# Tuning a nanobody against a bacterial synthase

The target is a 6-pyruvoyl tetrahydropterin synthase family protein from Clavibacter michiganensis.

Target sequence: MLNEQKYAISLVLTLTFHAAHVLEWHPGKCSRLHGHTYKIDVTVEGPLNANGVIADFDVLSPWLYQLLIEPLDHTLLNDLIPNPTAEHIGLHIMSEVEKHELPVTCIRLWETPETSVLVTRN

Starting nanobody, numbered sequentially like the target: QVQLVESGGGLVQPGGSLRLSCVASGFIIPFYPTNWFRQAPGKEREFVAGVEAYDGSAYYADSVKGRFTVSRDDAKNTVYLQMNSLKPEDTGVYYCKRDKTRYVPDLWGQGTQVTVSS

Predicted structure:
């Protein structure tokens, strides 16, 4: 840590995965097996390096995909996450961030184009 | 368990070479800068060399430039310190360190002894 910075800066990477789930308690169609294309924004904080970037996307994106996304992609989420609401899926992903000690500050997960769950680290 | 473990130290004659390894467990090395420090008996730890997060740019203390090379193997989650043209003043315990961030504390390895003598 060389100097205090006037601004905070973050890199946001967007990843997608396809997965199915069942919400058995739900009174509507969500109680049936159904799938979504999930979109997730992963926010990475850090100082700029000598080249003026936090990280190279081509280096960072495959690591995040392998650690956070690949285990969920093309799965039935119920096998991995109890009661896999968007909120519980988001919390699960953040727990994996913490488990791997990744410098990720925030996860935003869209189940539909209009709605998202935001999970932030305190 | 989150840890760093150094290895590769030993006894070597002046002018010789050693390669140190720093293996990380429980976290992914490329996401953080990794620095090598050394400590001679009765002295404080001093910076030797390091590698930046992500792009892996190397940086060195003046006393080792041209003699030491730091590198990172992402597949093995390992940082190396190649030490050439070793001198008696290079003697000490060598530590690798992951610097703290907002969410993680400083992490030090246990160290590996390097002794340069006739």
């Amino acid at each position: 840590m060389l100097n205090e910075q006037k601004y905070a800066i973050s890199l946001v990477l967007t990843l997608t995965f396809h997965a199915a789930h069942v919400l058995e308690w739900h009174p509507g169609k969500c109680s049936r097996l159904h799938g979504h294309t999930y979109k997730i924004d992963v926010t990475v904080e850090g100082p700029l390096n000598a080249n003026g970037v936090i990280a190279d996307f081509d280096v960072l994106s495959p690591w995040l995909y392998q650690l956070l996304i690949e285990p969920l992609d093309h799965t039935l989420l119920n096998d991995l996450i109890p009661n896999p609401t968007a909120e519980h899926i988001g919390l699960h992903i953040m727990s994996e961030v913490e488990k791997h000690e990744l410098p990720v500050t925030c996860i935003r997960l869209w189940e539909t184009p209009e709605t998202s769950v935001l999970v932030t680290r305190n | 368990q989150v840890q760093l473990v150094e290895s590769g130290g030993g006894l070597v004659q002046p002018g010789g070479s050693l390669r140190l390894s720093c293996v990380a467990s429980g976290f992914i090395i490329p996401f953080y800068p990794t620095n090598w420090f050394r400590q001679a008996p009765g002295k404080e730890r001093e910076f030797v060399a390091g590698v930046e997060a992500y792009d892996g740019s190397a940086y060195y203390a003046d006393s080792v430039k041209g003699r030491f090379t730091v590198s990172r193997d992402d597949a093995k989650n390992t940082v190396y310190l190649q030490m050439n043209s070793l001198k008696p003043e290079d003697t000490g315990v060598y530590y690798c360190k992951r610097d703290k961030t907002r969410y993680v504390p400083d992490l030090w390895g246990q160290g590996t002894q390097v002794t340069v003598s006739s």

Every structure and outcome here is computed, so each verdict comes from a prediction and none from an assay.

## CDR3, CDR1 and the target's surface

Step 1 is Y103F, in CDR3, where the binder's tyrosine rests against target T105 and R121. Which bin does the variant belong in: stronger binder, weaker binder or no change?

Prediction: No change, so the starting design remains the incumbent, the best so far. Phenylalanine keeps both contacts, although binder I28 loses touch with target W63. The tyrosine's hydroxyl appears dispensable.

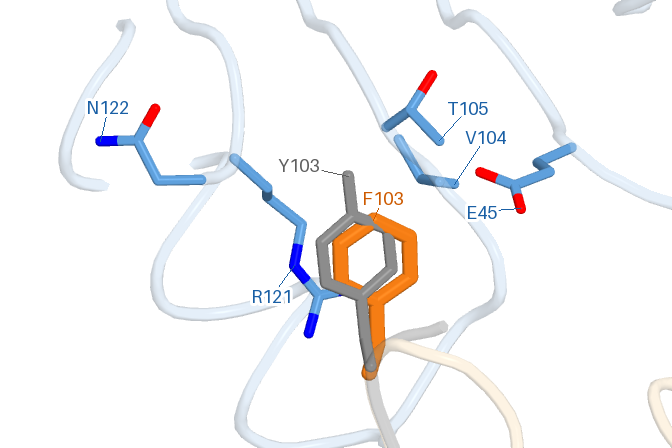
Y103F near target E45, T105 and R121, with the old side chain in gray, the new one in orange and target residues in blue. These views use one predicted model apiece and draw its polar contacts as dashes; the description keeps to bonds found in a majority of the models.

Step 2, I28V, shortens a CDR1 side chain that lies against W63 and L67 on a target helix. Is the variant expected to hold onto the target as well as before?

Prediction: Yes, about as well, and the incumbent stays. Valine still reaches W63 but no longer L67, which suggests that the second contact adds little.

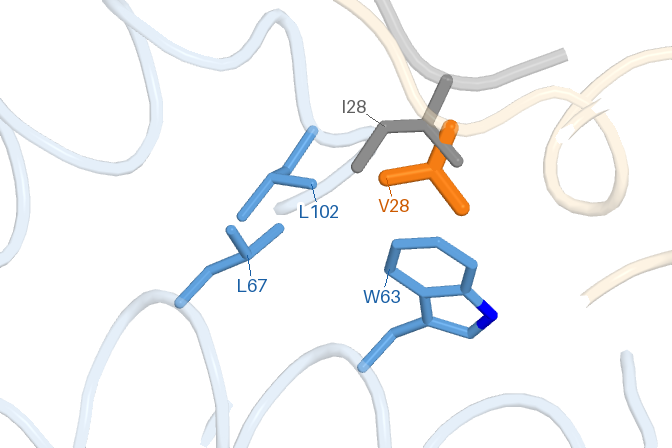
I28V with target W63, L67 and L102.

Step 3 is F31Y. This CDR1 phenylalanine nestles among target L60, W63, L64, L102 and P103. Is the mutation expected to be affinity-enhancing or affinity-reducing?

Prediction: Strongly reducing, so F31 stays. The variant has no reliable placement on the target. A hydroxyl needs both room and a hydrogen-bond partner, and this hydrophobic patch probably offers neither.

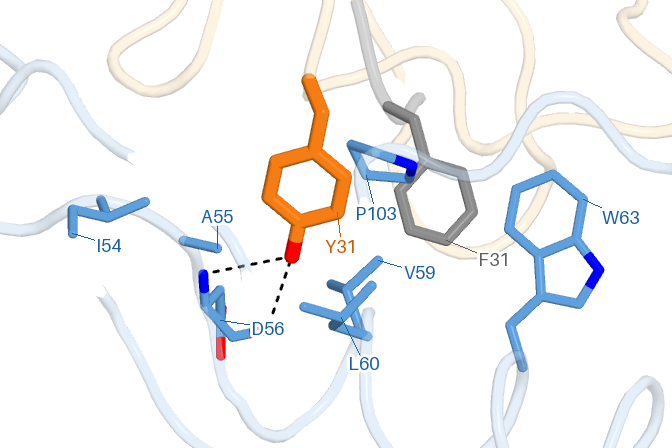
F31Y with target residues including L60, W63 and P103.

## Around target E101

Step 4, V104A, trims a CDR3 valine that leans on E101, in a target loop. What does that do to modelled affinity?

Prediction: It leaves it about the same, and valine is kept. Alanine still touches E101, so valine's two additional methyl groups seem to contribute little.

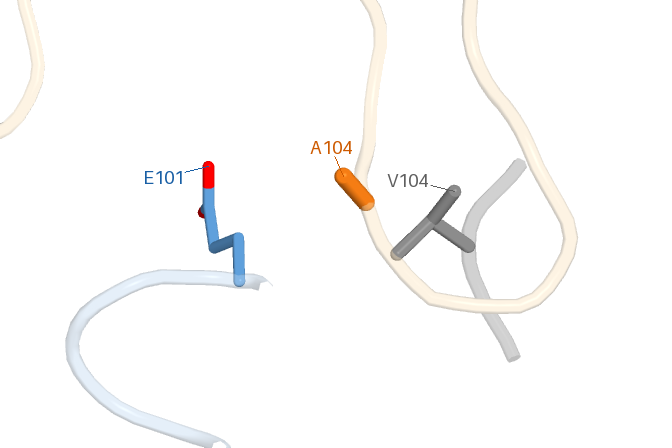
V104A with target E101.

Step 5 is G26K, at a CDR1 glycine that only grazes target K99, H100 and E101. Does it give better predicted affinity than the incumbent has?

Prediction: No, about equal affinity, and it is not adopted. The lysine merely brushes K99 and forms no salt bridge. Elsewhere, binder E52 meets target N49 and binder S57 hydrogen-bonds to target N51, while binder V2 leaves E101. These shifts bring no net benefit.

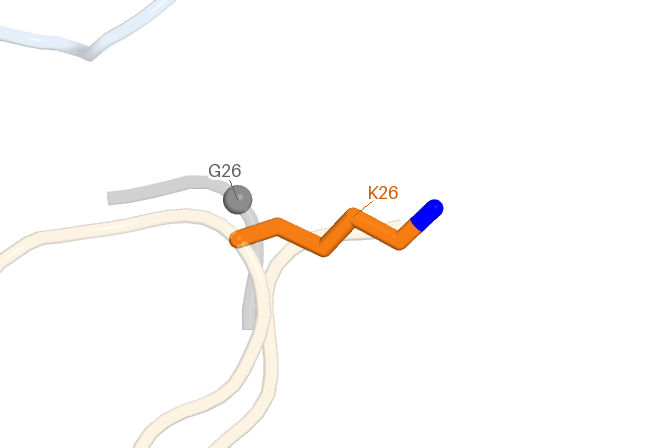
G26K, with no target residue near enough to be drawn.

Step 6, R98G, removes a CDR3 arginine that forms a salt bridge with target E101. How would you summarise the expected consequence for binding?

Prediction: Essentially unaltered binding, so R98 remains. Glycine makes no lasting contact with the target. The bridge may be worth little because pairing charges near a protein's surface often barely repays the cost of taking them out of water.

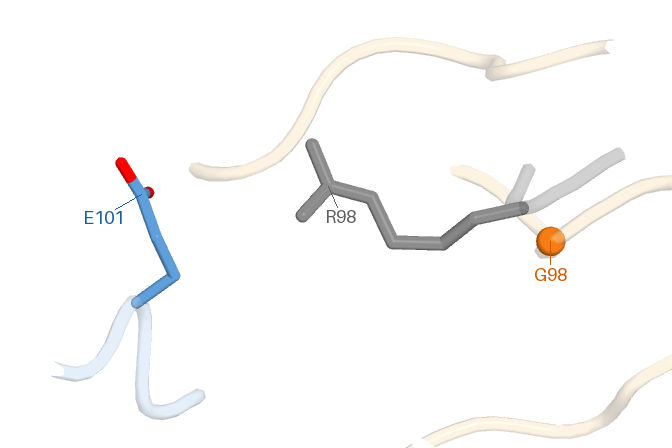
R98G with target E101.

## Across the three CDRs

Step 7 is I28W, which puts a large aromatic side chain where the CDR1 isoleucine touches target W63 and L67. Is the modelled result a stronger binder, a weaker binder or no change?

Prediction: A weaker binder, and I28 stays. No trustworthy complex emerges. Since valine is tolerated here, the likely problem is that tryptophan is too bulky to sit against the helix.

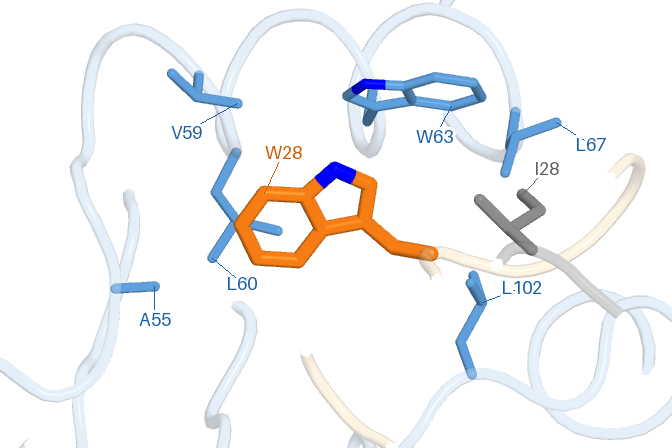
I28W with target residues including L60, W63 and L67.

Step 8, D55P, replaces a CDR2 aspartate that hydrogen-bonds to N49 and N51 in a target loop. Should the variant hold onto the target as well as before?

Prediction: No, it holds on less well and is set aside. Its position on the target is uncertain. Proline cannot make those side-chain hydrogen bonds and also constrains the backbone, and either could account for the loss.

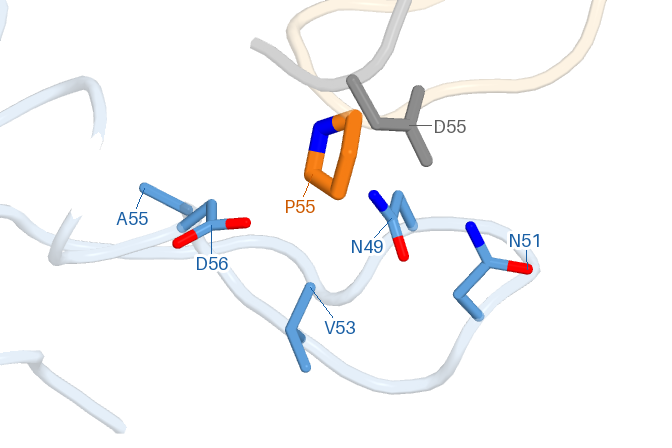
D55P with target residues including N49, N51 and D56.

Step 9 is V104I, which lengthens the CDR3 side chain resting on target E101. Would you expect it to enhance or reduce affinity?

Prediction: It enhances it, and V104I becomes the incumbent. Isoleucine still lies against E101. In addition, binder E52 contacts target N49, and the backbone of binder R102 hydrogen-bonds to target E45. Alanine and valine perform alike here, so perhaps only the longer isoleucine reaches far enough to change how CDR3 sits.

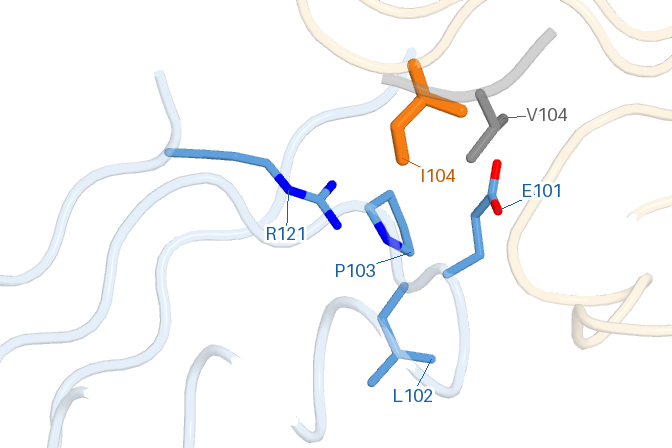
V104I with target E101, L102, P103 and R121.

## The target helix and the loop at E45

Step 10 is F31S. In the incumbent, this CDR1 ring touches target L60, W63, L64, L67, L102 and P103. What does a serine here do to predicted affinity?

Prediction: It reduces it sharply, and F31 is retained. The variant finds no dependable binding position. A small polar side chain would leave most of this hydrophobic patch uncovered.

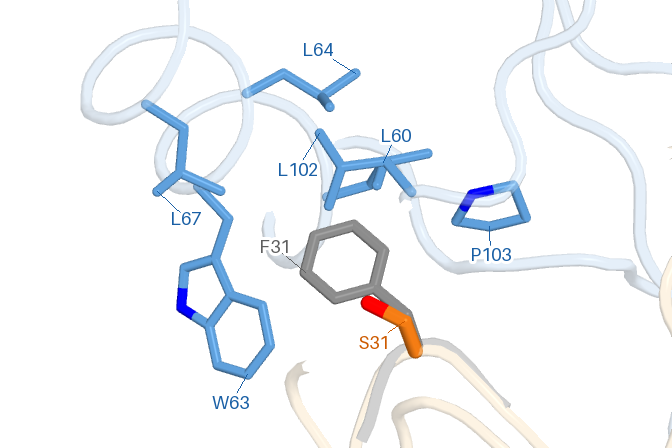
F31S laid onto the earlier design's pose, with target L60, W63, L64, L67, L102 and P103.

Step 11, F31M, offers the same patch a flexible, hydrophobic side chain in place of the ring. Is affinity expected to be better than the incumbent's?

Prediction: No, far poorer, so the incumbent stands. Again the complex cannot be modelled with confidence. Hydrophobicity alone seems insufficient, and the patch may need the flat, rigid shape of a phenyl ring.

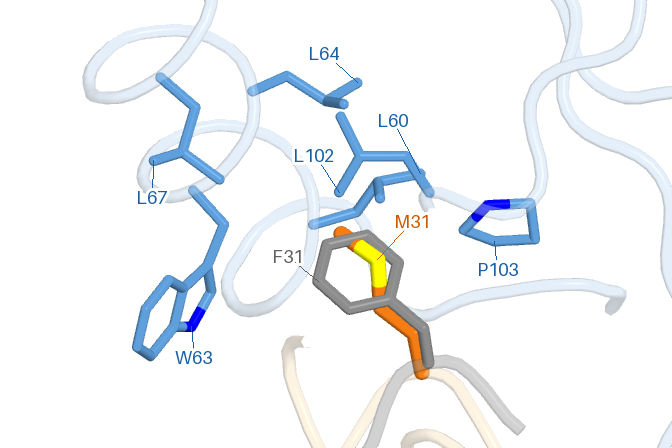
F31M with target L60, W63, L64, L67, L102 and P103.

Step 12 is F27R, at a CDR1 phenylalanine that lies against target E101. What is the computed consequence for binding?

Prediction: Reduced binding, and F27 stays. The arginine ends up against target L67 instead of pairing with E101. Binder I28 loses L67 and binder E52 loses target N49, while framework D74 picks up target W63. The binder seems to shift, perhaps because the phenylalanine helps shape CDR1.

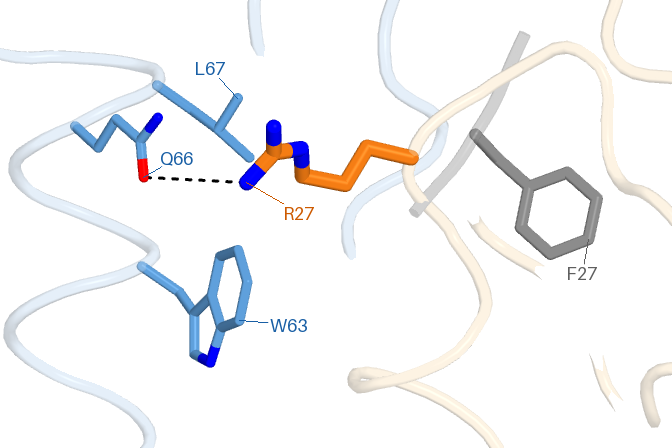
F27R with target W63, Q66 and L67, the old binder laid onto the new pose.

Step 13, T101H, changes a CDR3 threonine that only skims target E45. Where would you sort it: stronger binder, weaker binder or no change?

Prediction: Weaker binder, so T101 is kept. The variant does not settle convincingly on the target. So light a contact does not explain the loss, though the larger ring may crowd the target loop or disturb CDR3.

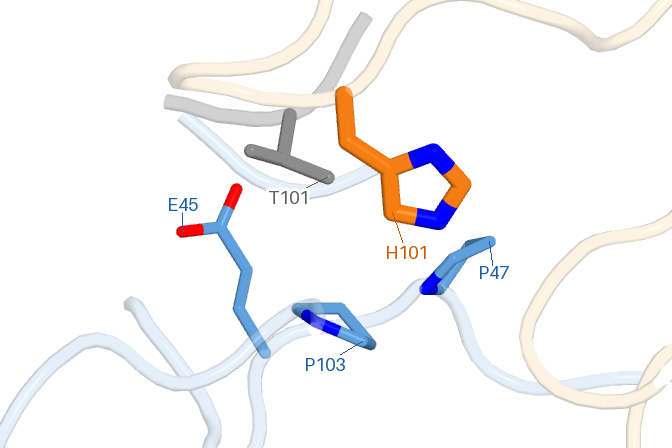
T101H with target E45, P47 and P103.

Step 14 is P30I, at a CDR1 proline that sits against target W63. Is the variant expected to hold on as well as before?

Prediction: Yes, and even better, so P30I joins V104I in the incumbent. Isoleucine touches the same tryptophan, and no new partner explains the gain. A branched side chain may fit the indole ring better, or removing proline may let the loop relax.

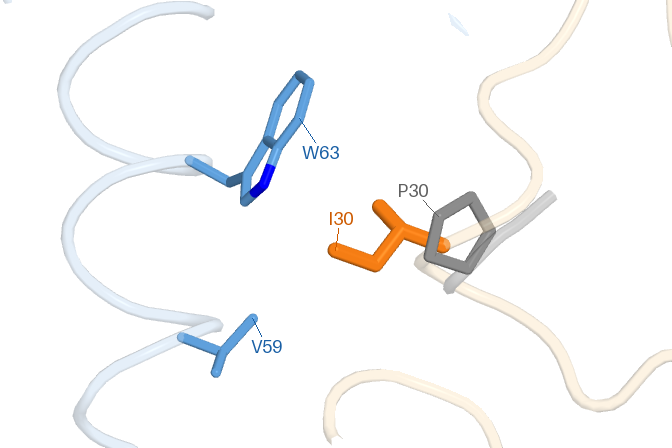
P30I with target V59 and W63.

Step 15 is F31H. The binder's phenylalanine currently contacts target L60, W63, L67, L102 and P103. Is a histidine expected to be affinity-enhancing or affinity-reducing?

Prediction: Strongly reducing, and F31 stays. No credible pose is found. Histidine is flat and aromatic but also smaller and polar. Taken with tyrosine, serine and methionine, this suggests that the patch needs both the shape and the nonpolar character of phenylalanine.

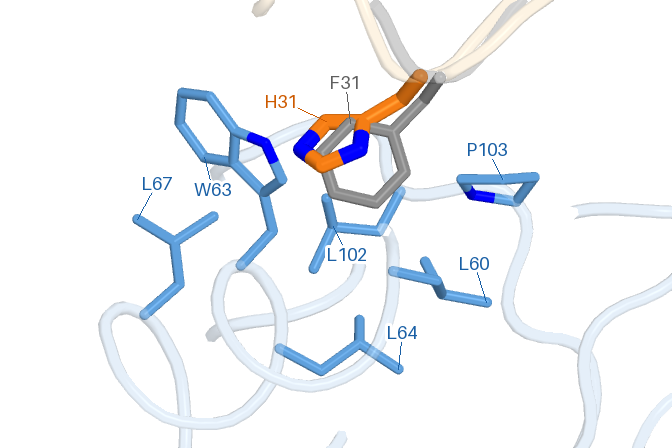
F31H with target L60, W63, L64, L67, L102 and P103.

## CDR1 and the target loops at E45 and P103

Step 16, P33A, replaces a CDR1 proline that has no consistent contact with the target. What does it do to modelled affinity?

Prediction: It raises it, and P33A is carried forward with the other two mutations. Alanine makes no steady contact either, but in CDR3, T101 now touches target G46 and Y103 touches target E45. The effect is probably indirect, with a less constrained backbone letting the binder's loops sit closer.

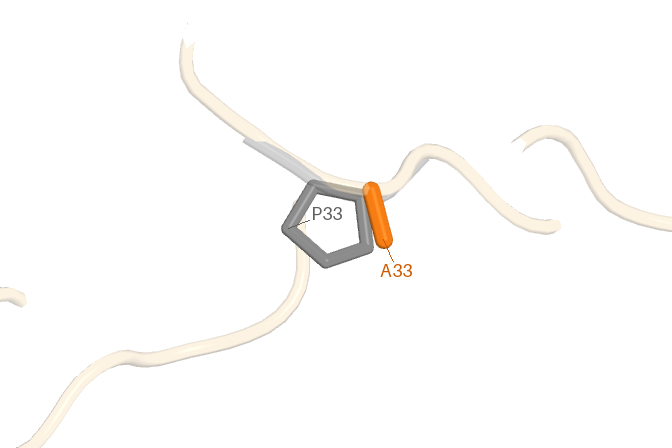
P33A, with no target residue within drawing range.

Step 17 is Y32H. This CDR1 tyrosine hydrogen-bonds to the backbone of target E101 and rests on target P103. Does the mutation give better predicted affinity than the incumbent has?

Prediction: No, poorer affinity, so Y32 remains. Histidine keeps the hydrogen bond but loses P103. Binder T101 also gives up its hydrogen bond and packing with target E45, and binder Y54 leaves target V59. Binder D55 gains a hydrogen bond to target N49, and binder Y103 both touches target R121 and bonds to its backbone, but these do not compensate. The larger ring's packing seems to matter in its own right.

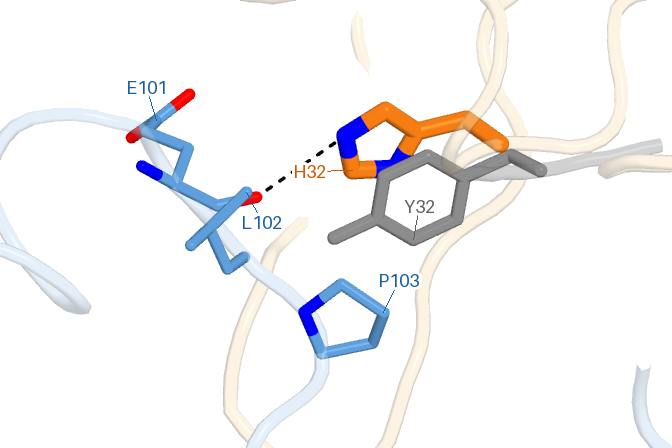
Y32H with target E101, L102 and P103.

Step 18, R102K, swaps one positive side chain for another at a CDR3 position whose backbone hydrogen-bonds to target E45. How would you sum up the expected effect on binding?

Prediction: Greatly reduced binding, and R102 stays. Lysine lies against E45 and forms a salt bridge with it, but the backbone bond is gone. In CDR2, Y54 gains target D56 and D55 bonds to target N51. In CDR1, however, I28 loses target L67, I30 loses target W63 and F31 loses target L64. The new charge pair appears to come with a shift that loosens the hydrophobic contacts.

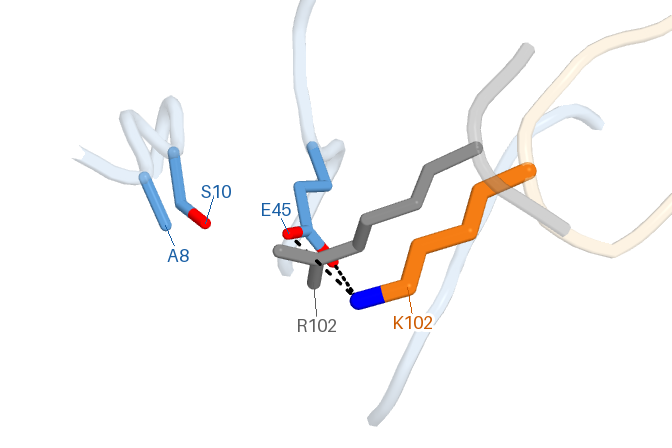
R102K with target A8, S10 and E45.

Step 19 is I30V, which shortens the CDR1 isoleucine lying on target W63. Does the modelled variant count as a stronger binder, a weaker binder or no change?

Prediction: A stronger binder, and it becomes the incumbent. Valine keeps the W63 contact, so the contacts alone do not account for the gain. Both branched residues improve on proline, and the smaller may simply fit more comfortably.

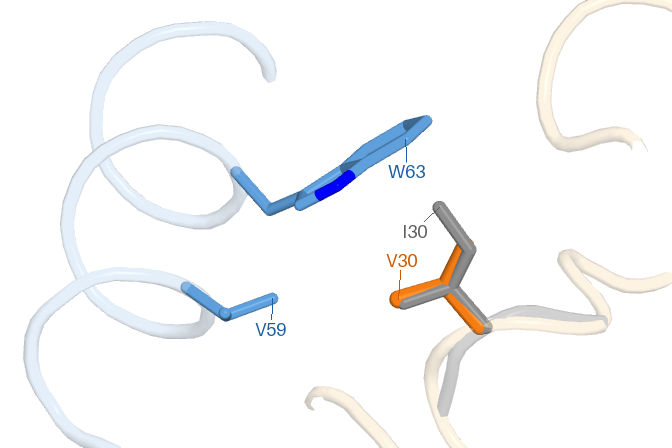
I30V with target V59 and W63.

## What the target wants from a binder

The best design overall is P30V+P33A+V104I. It is predicted to bind far better than the starting nanobody, with a confidently modelled interface.

Final sequence: QVQLVESGGGLVQPGGSLRLSCVASGFIIVFYATNWFRQAPGKEREFVAGVEAYDGSAYYADSVKGRFTVSRDDAKNTVYLQMNSLKPEDTGVYYCKRDKTRYIPDLWGQGTQVTVSS

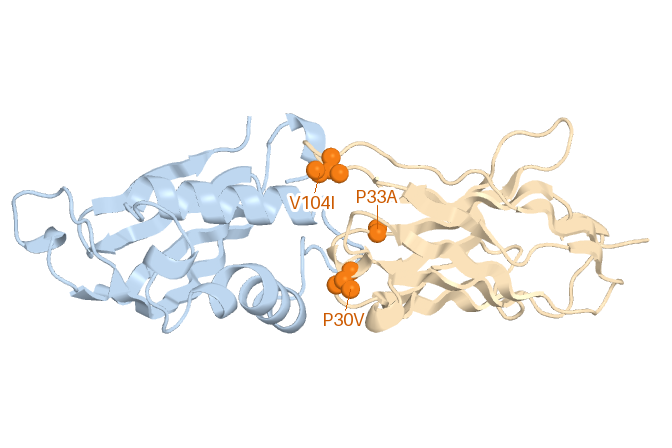
The whole final complex, with the target in pale blue, the binder in pale orange and the side chains that differ from the start as orange spheres.

Above all, the predictions favor phenylalanine at binder position 31, covering the hydrophobic patch of target L60, W63, L64, L67, L102 and P103. All four replacements tried there bring large predicted losses. Beside it, target W63 suits modest branched side chains: valine at binder position 30, and isoleucine or valine at 28.

Along the target loop from E101 to P103, the predictions favor keeping binder F27 and Y32, the latter supplying both a hydrogen bond to the target backbone and ring packing. Near target E45, they favor binder T101 and R102, which in the final model hydrogen-bond to it through the threonine and the arginine's backbone. Binder Y103 covers target E45 and T105, and its hydroxyl looks optional in the starting design.

Two preferences seem to act indirectly. Alanine at binder position 33 and isoleucine at 104 each improve predicted binding, though neither is among the main contacts in the final model. In CDR2, E52 touches target N49, and Y54 touches target A55, V59 and L60. Binder D55 is preferred to proline, but it ends up near the like charge of target D56, so it may not be ideal.

The predictions argue against tryptophan at binder position 28, proline at 30, 33 or 55, histidine at 32 or 101, arginine at 27 and lysine at 102. They also give little reason to chase charge pairs: the salt bridge from binder R98 to target E101 is dispensable in the starting design, and the one from K102 to target E45 accompanies a large predicted loss. What they favor is a close hydrophobic fit around target W63, supported by hydrogen bonds to the neighbouring loops.